The target is a bacterial four-helix bundle protein, with the sequence: MFGVKSERELARFMGIAGGSATEVEYQLLLACDLNYIQDETYRELNQQVNEVKRMLNSFIQKLTANG

The starting design is a minibinder of 79 residues: DIEEEFKEAAETIIKKVREAQKNGGSLAEVVREALKAIVKILAKSGDDSTEKAAYLISLAVTLLAEVIKEELEKKKKKQ

The two are predicted to dock like this:
């Protein structure tokens, strides 16, 4: 039923996740810029978003043809 | 089970957003809890089958992006 047949399909989903994570990163910067969140809070959350991005990239590299 | 963990994460995000809308809660808290849930799913998605994990992660991160966008629009309107 969930017949993701190839690493290409998995990489596609992880690419979508990466794009959305970049969007979150931008939105947090915007929120800080508009003073909806404090600078210290922004740095904390941005650090977590970048951790997610690194984990996604690691995942994608394992799945893709670069190896 | 990763599907169960995703459902719990999604429900947590929705619940936190509703609480924030009602009581003027913190966007930062919503984002923090959501990111924590996403990291947890990613950590569990090791070398097991990743089909469902990849799909669920993409949904969770996309949902978070939409939630933040909606909250920023509301804050603009309310101010």

The site is a largely nonpolar helical surface. The binder's second helix lies along target residues from Glu44 to Phe59, including Leu45, Val49, Val52 and Met55. Its third helix follows the target from Leu10 and Phe13, past Ser20, Val24 and Gln27, to the loop residue Tyr36. All structures and binding effects described here come from prediction rather than measurement. Each step introduces a pair of mutations into the parent sequence, the best design up to that point, and is judged against it.

The first step combines Lys69Pro with Lys75Glu, and the binder's predicted hold on the target becomes much looser. The proline touches target Gln27, and the glutamate rests on target Tyr36 as the lysine did, while binder Thr50 and Ser58 lose contacts farther away. A proline inside the third helix cannot donate a backbone hydrogen bond, so distortion of that helix is a plausible cause.

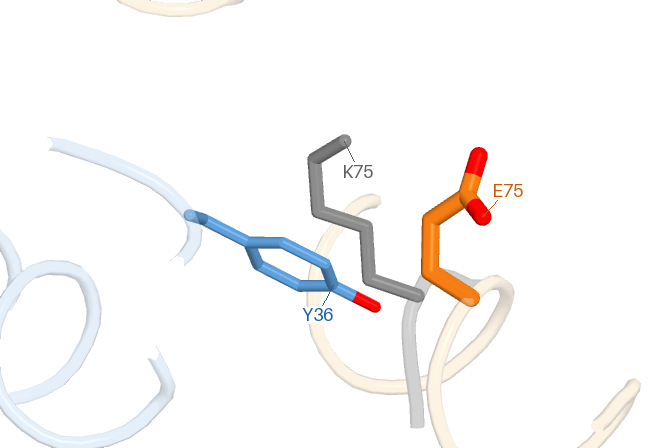
Lys75Glu beside target Tyr36, with the old side chain in gray, the new one in orange and target residues in blue. Here and below, any dashes link polar atoms that lie close in one sampled model; only those that persist from model to model count as bonds in the text.

Leu35Phe with Ala54Gln seems to diminish predicted affinity sharply. In the parent sequence, Leu35 fits against target Gln48 and Val49, and Ala54 against target Met14. Both replacements are larger and may crowd the interface, but the mutant cannot be placed reliably on the target, so its contacts are unknown.

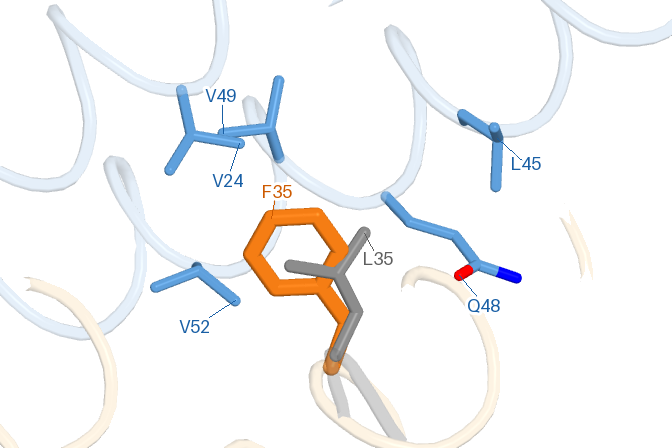
Leu35Phe with target Leu45, Gln48, Val49 and Val52.

With Val39Lys and Leu42Ile, the modelled interface is likely better than that of the parent sequence. Valine only grazed the target, whereas lysine lays its carbon chain against target Val52 and Met55, hydrogen-bonds to Gln48 and forms a salt bridge with the target's Glu51. A long side chain with a charged tip suits this meeting of nonpolar and polar surface. The isoleucine keeps target Met55 and exchanges Val52 and Phe59 for Leu56. Their separate contributions are unresolved, and both mutations are carried forward.

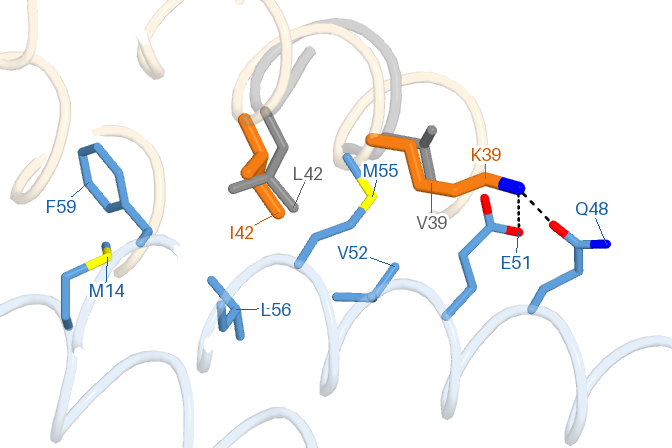
Leu42Ile and Val39Lys among target Gln48, Glu51, Val52, Met55, Leu56 and Phe59.

Introducing Val31Ala and Val61Asn greatly loosens the predicted hold. The shorter side chain at binder position 31 keeps target Leu45 but no longer reaches Leu28. Binder Val61 sat against target Ser20 and Ala21, which asparagine merely brushes. Lost nonpolar packing and a polar amide left without a partner could both contribute.

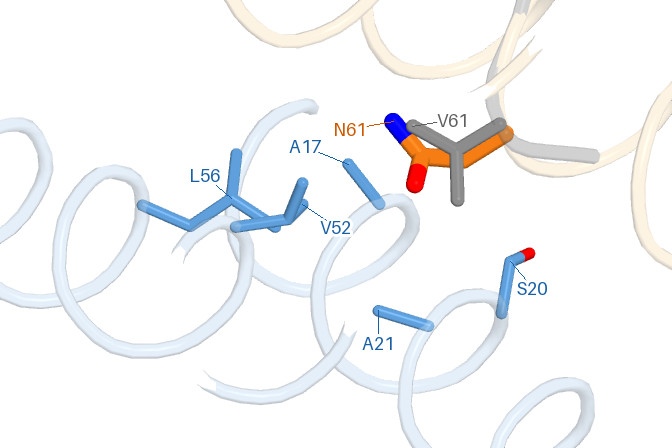
Val61Asn near target Ala17, Ser20, Ala21, Val52 and Leu56.

Ala65Asn and Leu72Thr together appear to lower affinity in the model. The asparagine hydrogen-bonds to target Glu23, and binder Lys69 gains a salt bridge to the same residue. Threonine, however, retains only Tyr36 of the target patch that leucine covered, giving up Gln27 and Ala31. The new polar contacts may not repay that loss.

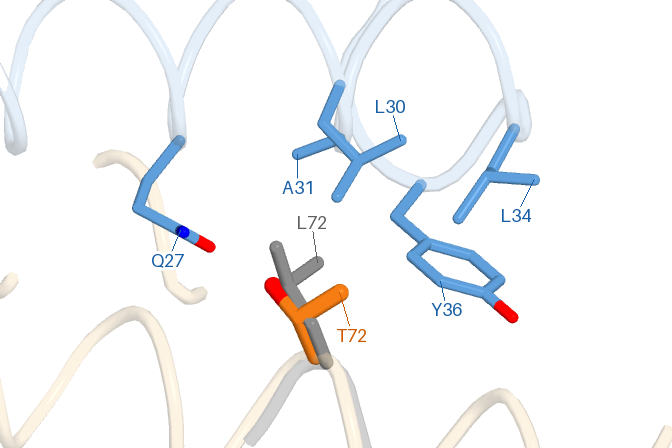
Leu72Thr facing target Gln27, Ala31 and Tyr36.

The interface computed for Ser58Thr with Ala60Phe is likely poorer than the parent's. Serine sat against target Phe13, Ile16 and Ala17; threonine keeps the latter two and hydrogen-bonds to the backbone of Phe13. Binder position 60 has no lasting target contact in either form. The contacts do not explain the decline, which might arise from added bulk within the binder.

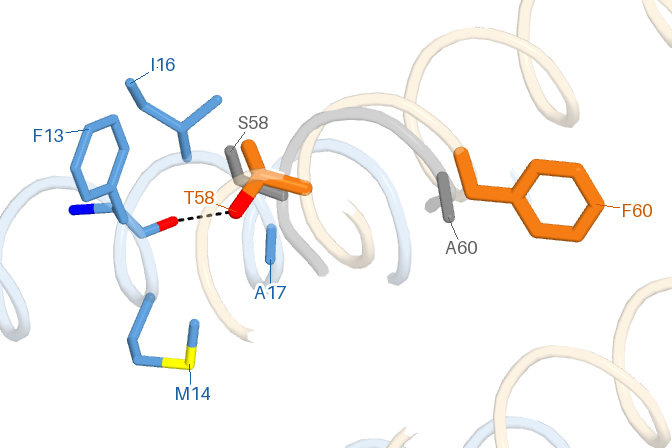
Ser58Thr and Ala60Phe, with target Phe13, Met14, Ile16 and Ala17.

After Glu51Phe and Leu72Met, the predicted hold is neither appreciably tighter nor looser. The phenylalanine meets target Ser6 and Leu10, where the glutamate touched Glu9. Methionine keeps target Ala31 and Tyr36 and trades Gln27 for Leu30, suggesting that another long nonpolar side chain can serve here. The parent sequence is retained.

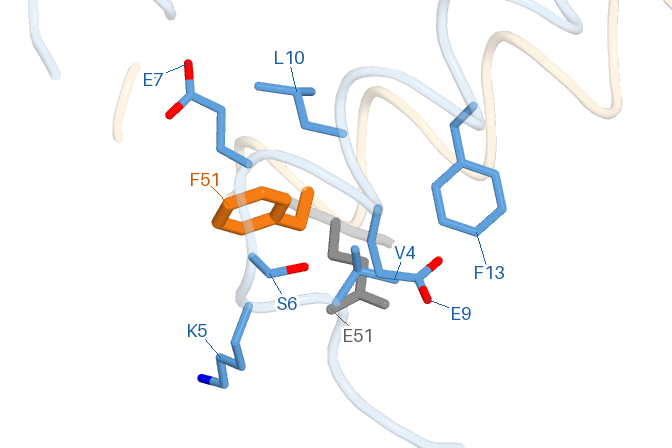
Glu51Phe beside target Ser6, Glu9, Leu10 and Phe13.

Ala43Gln with Leu64Phe seems to reduce predicted affinity. The glutamine reaches target Met55, which alanine hardly touched, and the phenylalanine lies on target Val24 just as leucine did. The ring thus adds volume without finding a new partner, although the contacts alone give no clear cause.

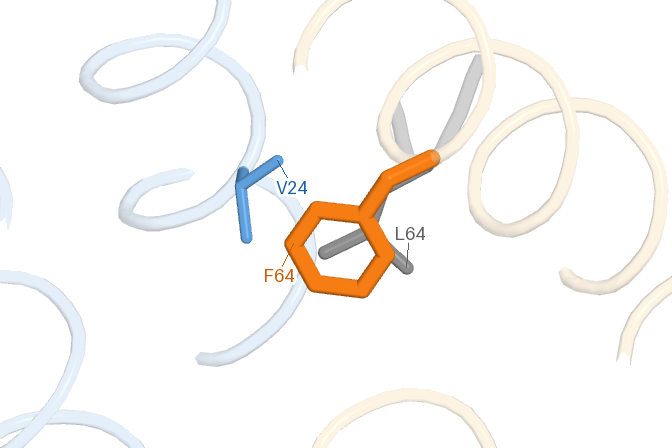
Leu64Phe against target Val24.

Ser45Ala and Thr50Pro give a modelled interface that is likely an improvement on the parent's. Serine made only glancing contact with target Phe59, and threonine with Leu10. Alanine now rests on Phe59, and proline on target Leu63. Replacing hydroxyl-bearing side chains plausibly suits this hydrophobic patch, and proline is easier to accommodate near the start of a helix, as here, than farther along it. Both mutations enter the parent sequence.

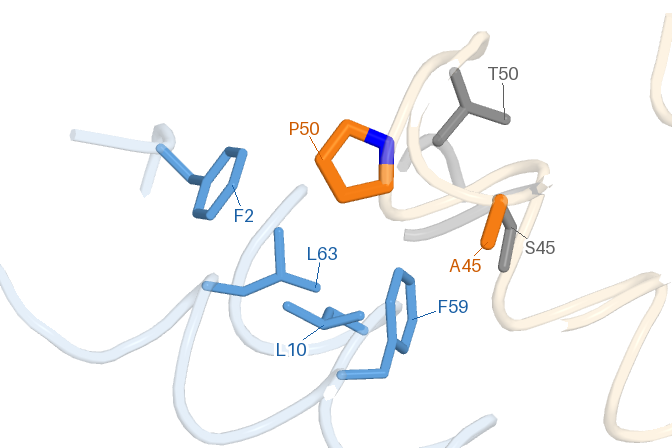
Thr50Pro and Ser45Ala near target Leu10, Phe59 and Leu63.

The next step pairs Arg32Tyr with Ala43Met, and the predicted hold slackens. Tyrosine lies against target Leu45 but cannot replace the arginine's salt bridge to target Glu44. Methionine reaches target Met55, while binder Ile38 loses Val52. The missing charge pair is a reasonable explanation, though both larger residues tried at binder position 43 have accompanied a decline.

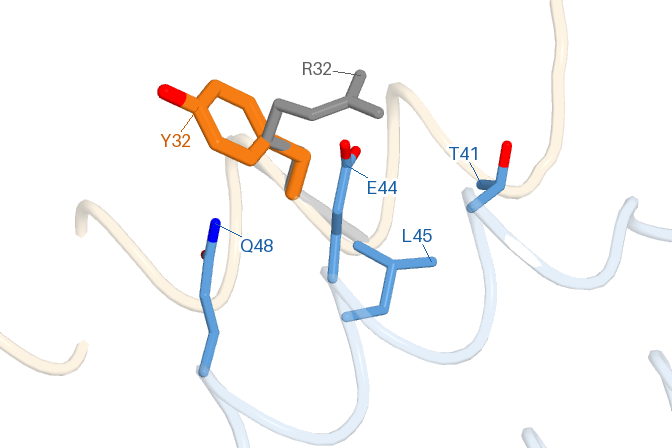
Arg32Tyr with target Thr41, Glu44, Leu45 and Gln48.

Glu51Leu with Thr62Ser appears to leave predicted affinity essentially intact. Leucine touches target Glu9, Leu10 and Phe13, whereas the glutamate in this parent lies on Ser6. Serine preserves the hydrogen bond to target Ser20, so the hydroxyl at binder position 62 may matter more than the methyl group. Neither mutation is kept.

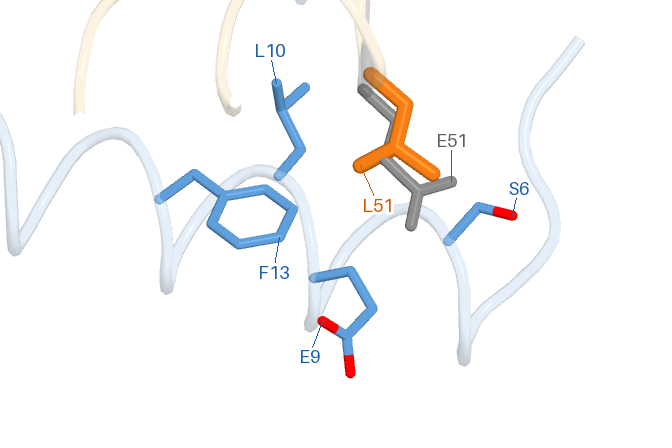
Glu51Leu beside target Ser6, Glu9, Leu10 and Phe13.

For Ala45Phe with Leu72Ile, the computed interface is likely far worse than the parent's. Isoleucine keeps the leucine's target partners and adds Leu30, but phenylalanine loses the alanine's contact with target Phe59 and finds no stable substitute. Binder Ile42 also leaves target Leu56, and Ala65 loses its backbone hydrogen bond to Gln27. These scattered changes suggest that a ring too large for position 45 shifts the binder.

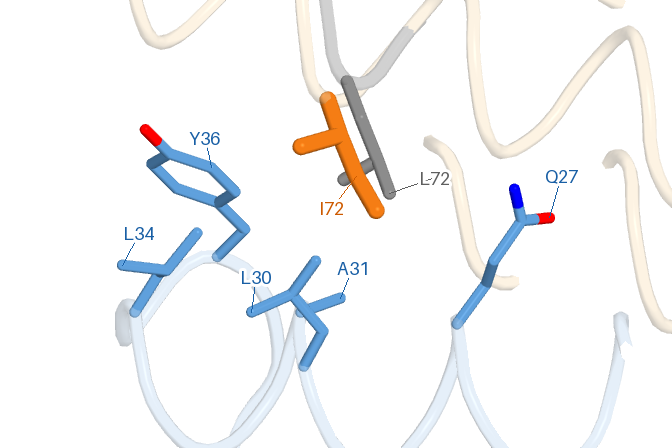
Leu72Ile among target Gln27, Leu30, Ala31 and Tyr36.

Glu51Ile and Gln79Arg loosen the modelled hold. The isoleucine exchanges target Ser6 for Leu10 and Phe13. At the binder's C-terminus, glutamine both hydrogen-bonded to target Tyr36 and lay against it, while arginine scarcely reaches it. That loss may contribute, although the same packing disappeared in the Glu51Leu and Thr62Ser variant without evident cost.

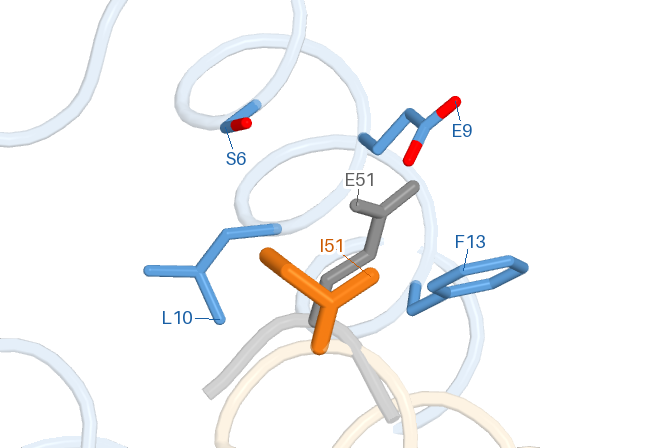
Glu51Ile near target Ser6, Glu9, Leu10 and Phe13.

Ile42Arg with Pro50Glu seems to weaken predicted affinity. The glutamate gives up target Leu63 for contact with Phe59 and a salt bridge to target Lys62. The arginine keeps Met55 and trades Leu56 for Phe59, but brings its positive charge close to that same lysine. Binder Lys39 and Ala45 also lose packing, so charge appears a poor substitute for nonpolar fit here.

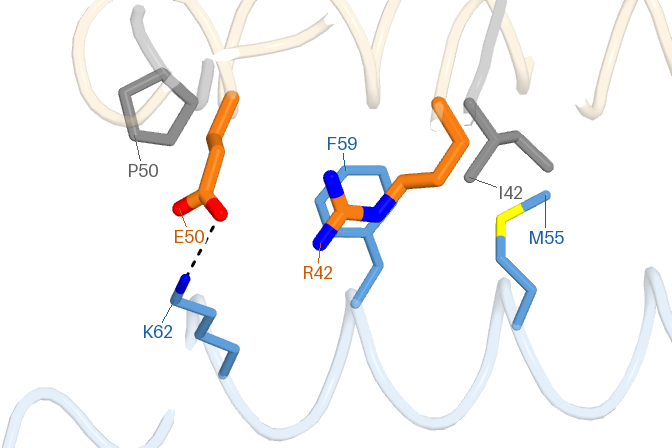
Pro50Glu and Ile42Arg with target Met55, Phe59 and Lys62, the old binder being overlaid on the new pose.

With Arg32Glu and Ala45Leu, the predicted interface is likely much poorer than that of the parent sequence. Charge reversal removes the salt bridge to target Glu44, and the new glutamate only skims Leu45 and Gln48. Leucine, like phenylalanine earlier, fails to keep the alanine's contact with target Phe59. Lost charge pairing and excess bulk may both be responsible.

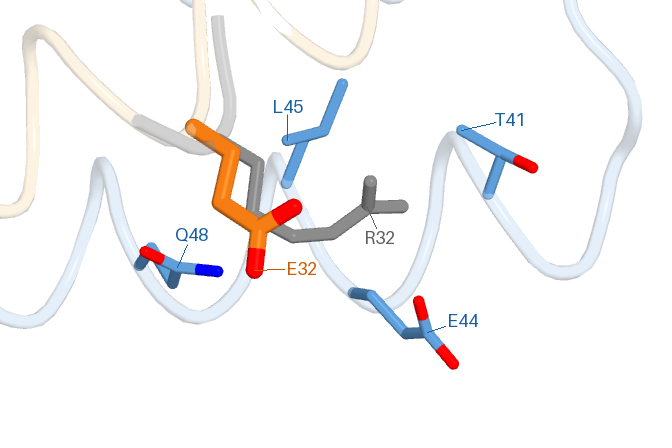
Arg32Glu facing target Glu44, Leu45 and Gln48.

Leu35Tyr and Tyr55Phe make the predicted hold far looser. The new tyrosine keeps target Gln48 and Val49 and also meets Leu45, hydrogen-bonding to its backbone, while binder position 55 stays on target Phe13. Binder Gln79 loses its packing against Tyr36, but the contacts hardly explain so large a fall. Both variants with a ring at position 35 fare badly, hinting that the space suits leucine better.

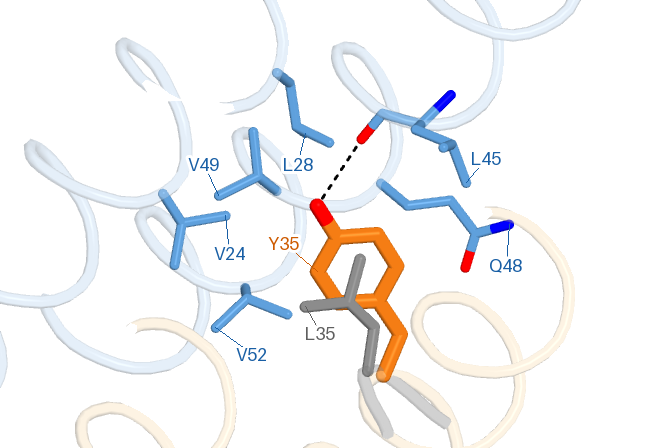
Leu35Tyr among target Leu28, Leu45, Gln48, Val49 and Val52.

Ile68Leu with Leu72Gly appears to diminish computed affinity. Binder position 68 still meets target Val24 and Gln27, but glycine abandons the patch formed by Gln27, Ala31 and Tyr36, and binder Ala65 loses its backbone hydrogen bond. Glycine also favors helices poorly, so it may cost both packing and local order.

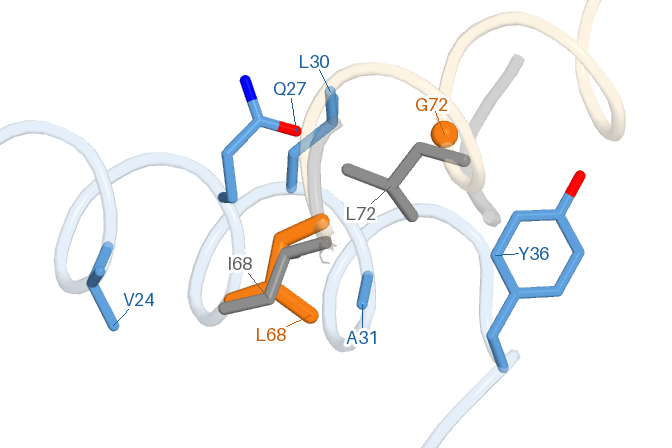
Ile68Leu and Leu72Gly with target Val24, Gln27, Ala31 and Tyr36.

The modelled interface for Glu51Gly with Ile57Lys is likely far worse than the parent's. The original side chains lay on target Ser6 and Phe59, respectively, and no dependable pose emerges for the mutant. A charge beside the Phe59 ring, or glycine loosening the binder's third helix, could be the cause, but neither can be confirmed.

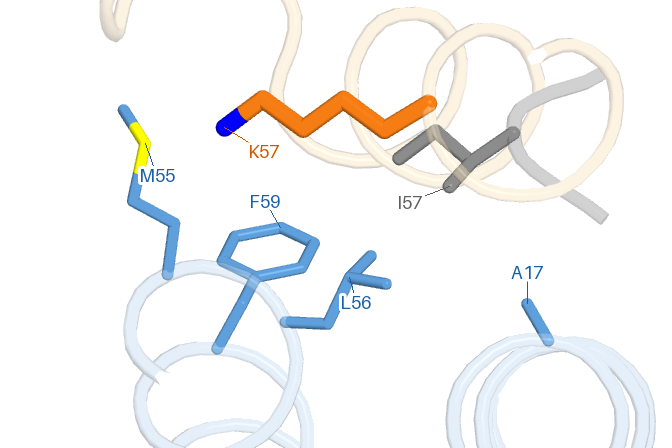
Ile57Lys with target Ala17, Met55, Leu56 and Phe59.

The best design overall carries Val39Lys, Leu42Ile, Ser45Ala and Thr50Pro. It is predicted to bind far better than the starting design, with a confidently modelled interface, and its sequence is: DIEEEFKEAAETIIKKVREAQKNGGSLAEVVREALKAIKKIIAKAGDDSPEKAAYLISLAVTLLAEVIKEELEKKKKKQ

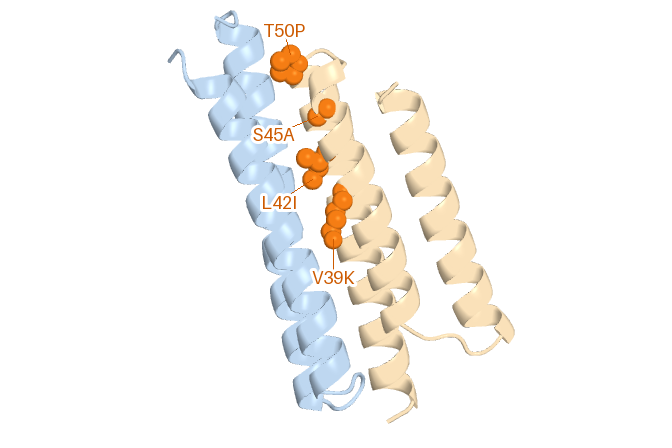
The complete final complex, with the target in pale blue, the binder in pale orange and side chains that differ from the start as orange spheres.

The predictions favor a closely fitted nonpolar interface supported by a few polar contacts, although the pairing of mutations makes each individual preference an inference. On the binder's second helix, they favor aliphatic side chains: Val31 against target Leu28 and Leu45, Leu35 against Gln48 and Val49, and Ile38 and Ile42 along Val52, Met55 and Leu56. Positive charge is preferred where it meets an acid, with binder Arg32 opposite target Glu44 and binder Lys39 opposite target Glu51. The target's Phe59 and Leu63 are best served by a small alanine at binder position 45, proline at 50 and a hydrophobic residue at 57.

Along the binder's third helix, the favored arrangement places small residues at 54 and 58 near target Phe13, valine at 61 against Ser20 and Ala21, and a hydroxyl at 62 for Ser20. Binder Leu64 and Ile68 cover target Val24, and leucine or methionine at 72 reaches Ala31 and Tyr36. Binder position 51 can accept phenylalanine or leucine, without apparent gain.

The predictions argue against rings at binder position 35, bulk at 45, loss of the positive charge at 32, charged residues at 42 or 57, short side chains at 31 or 72, and proline or glycine within the body of the third helix. Added hydrogen bonds and salt bridges are not enough in themselves, and appear most useful where the surrounding packing is preserved.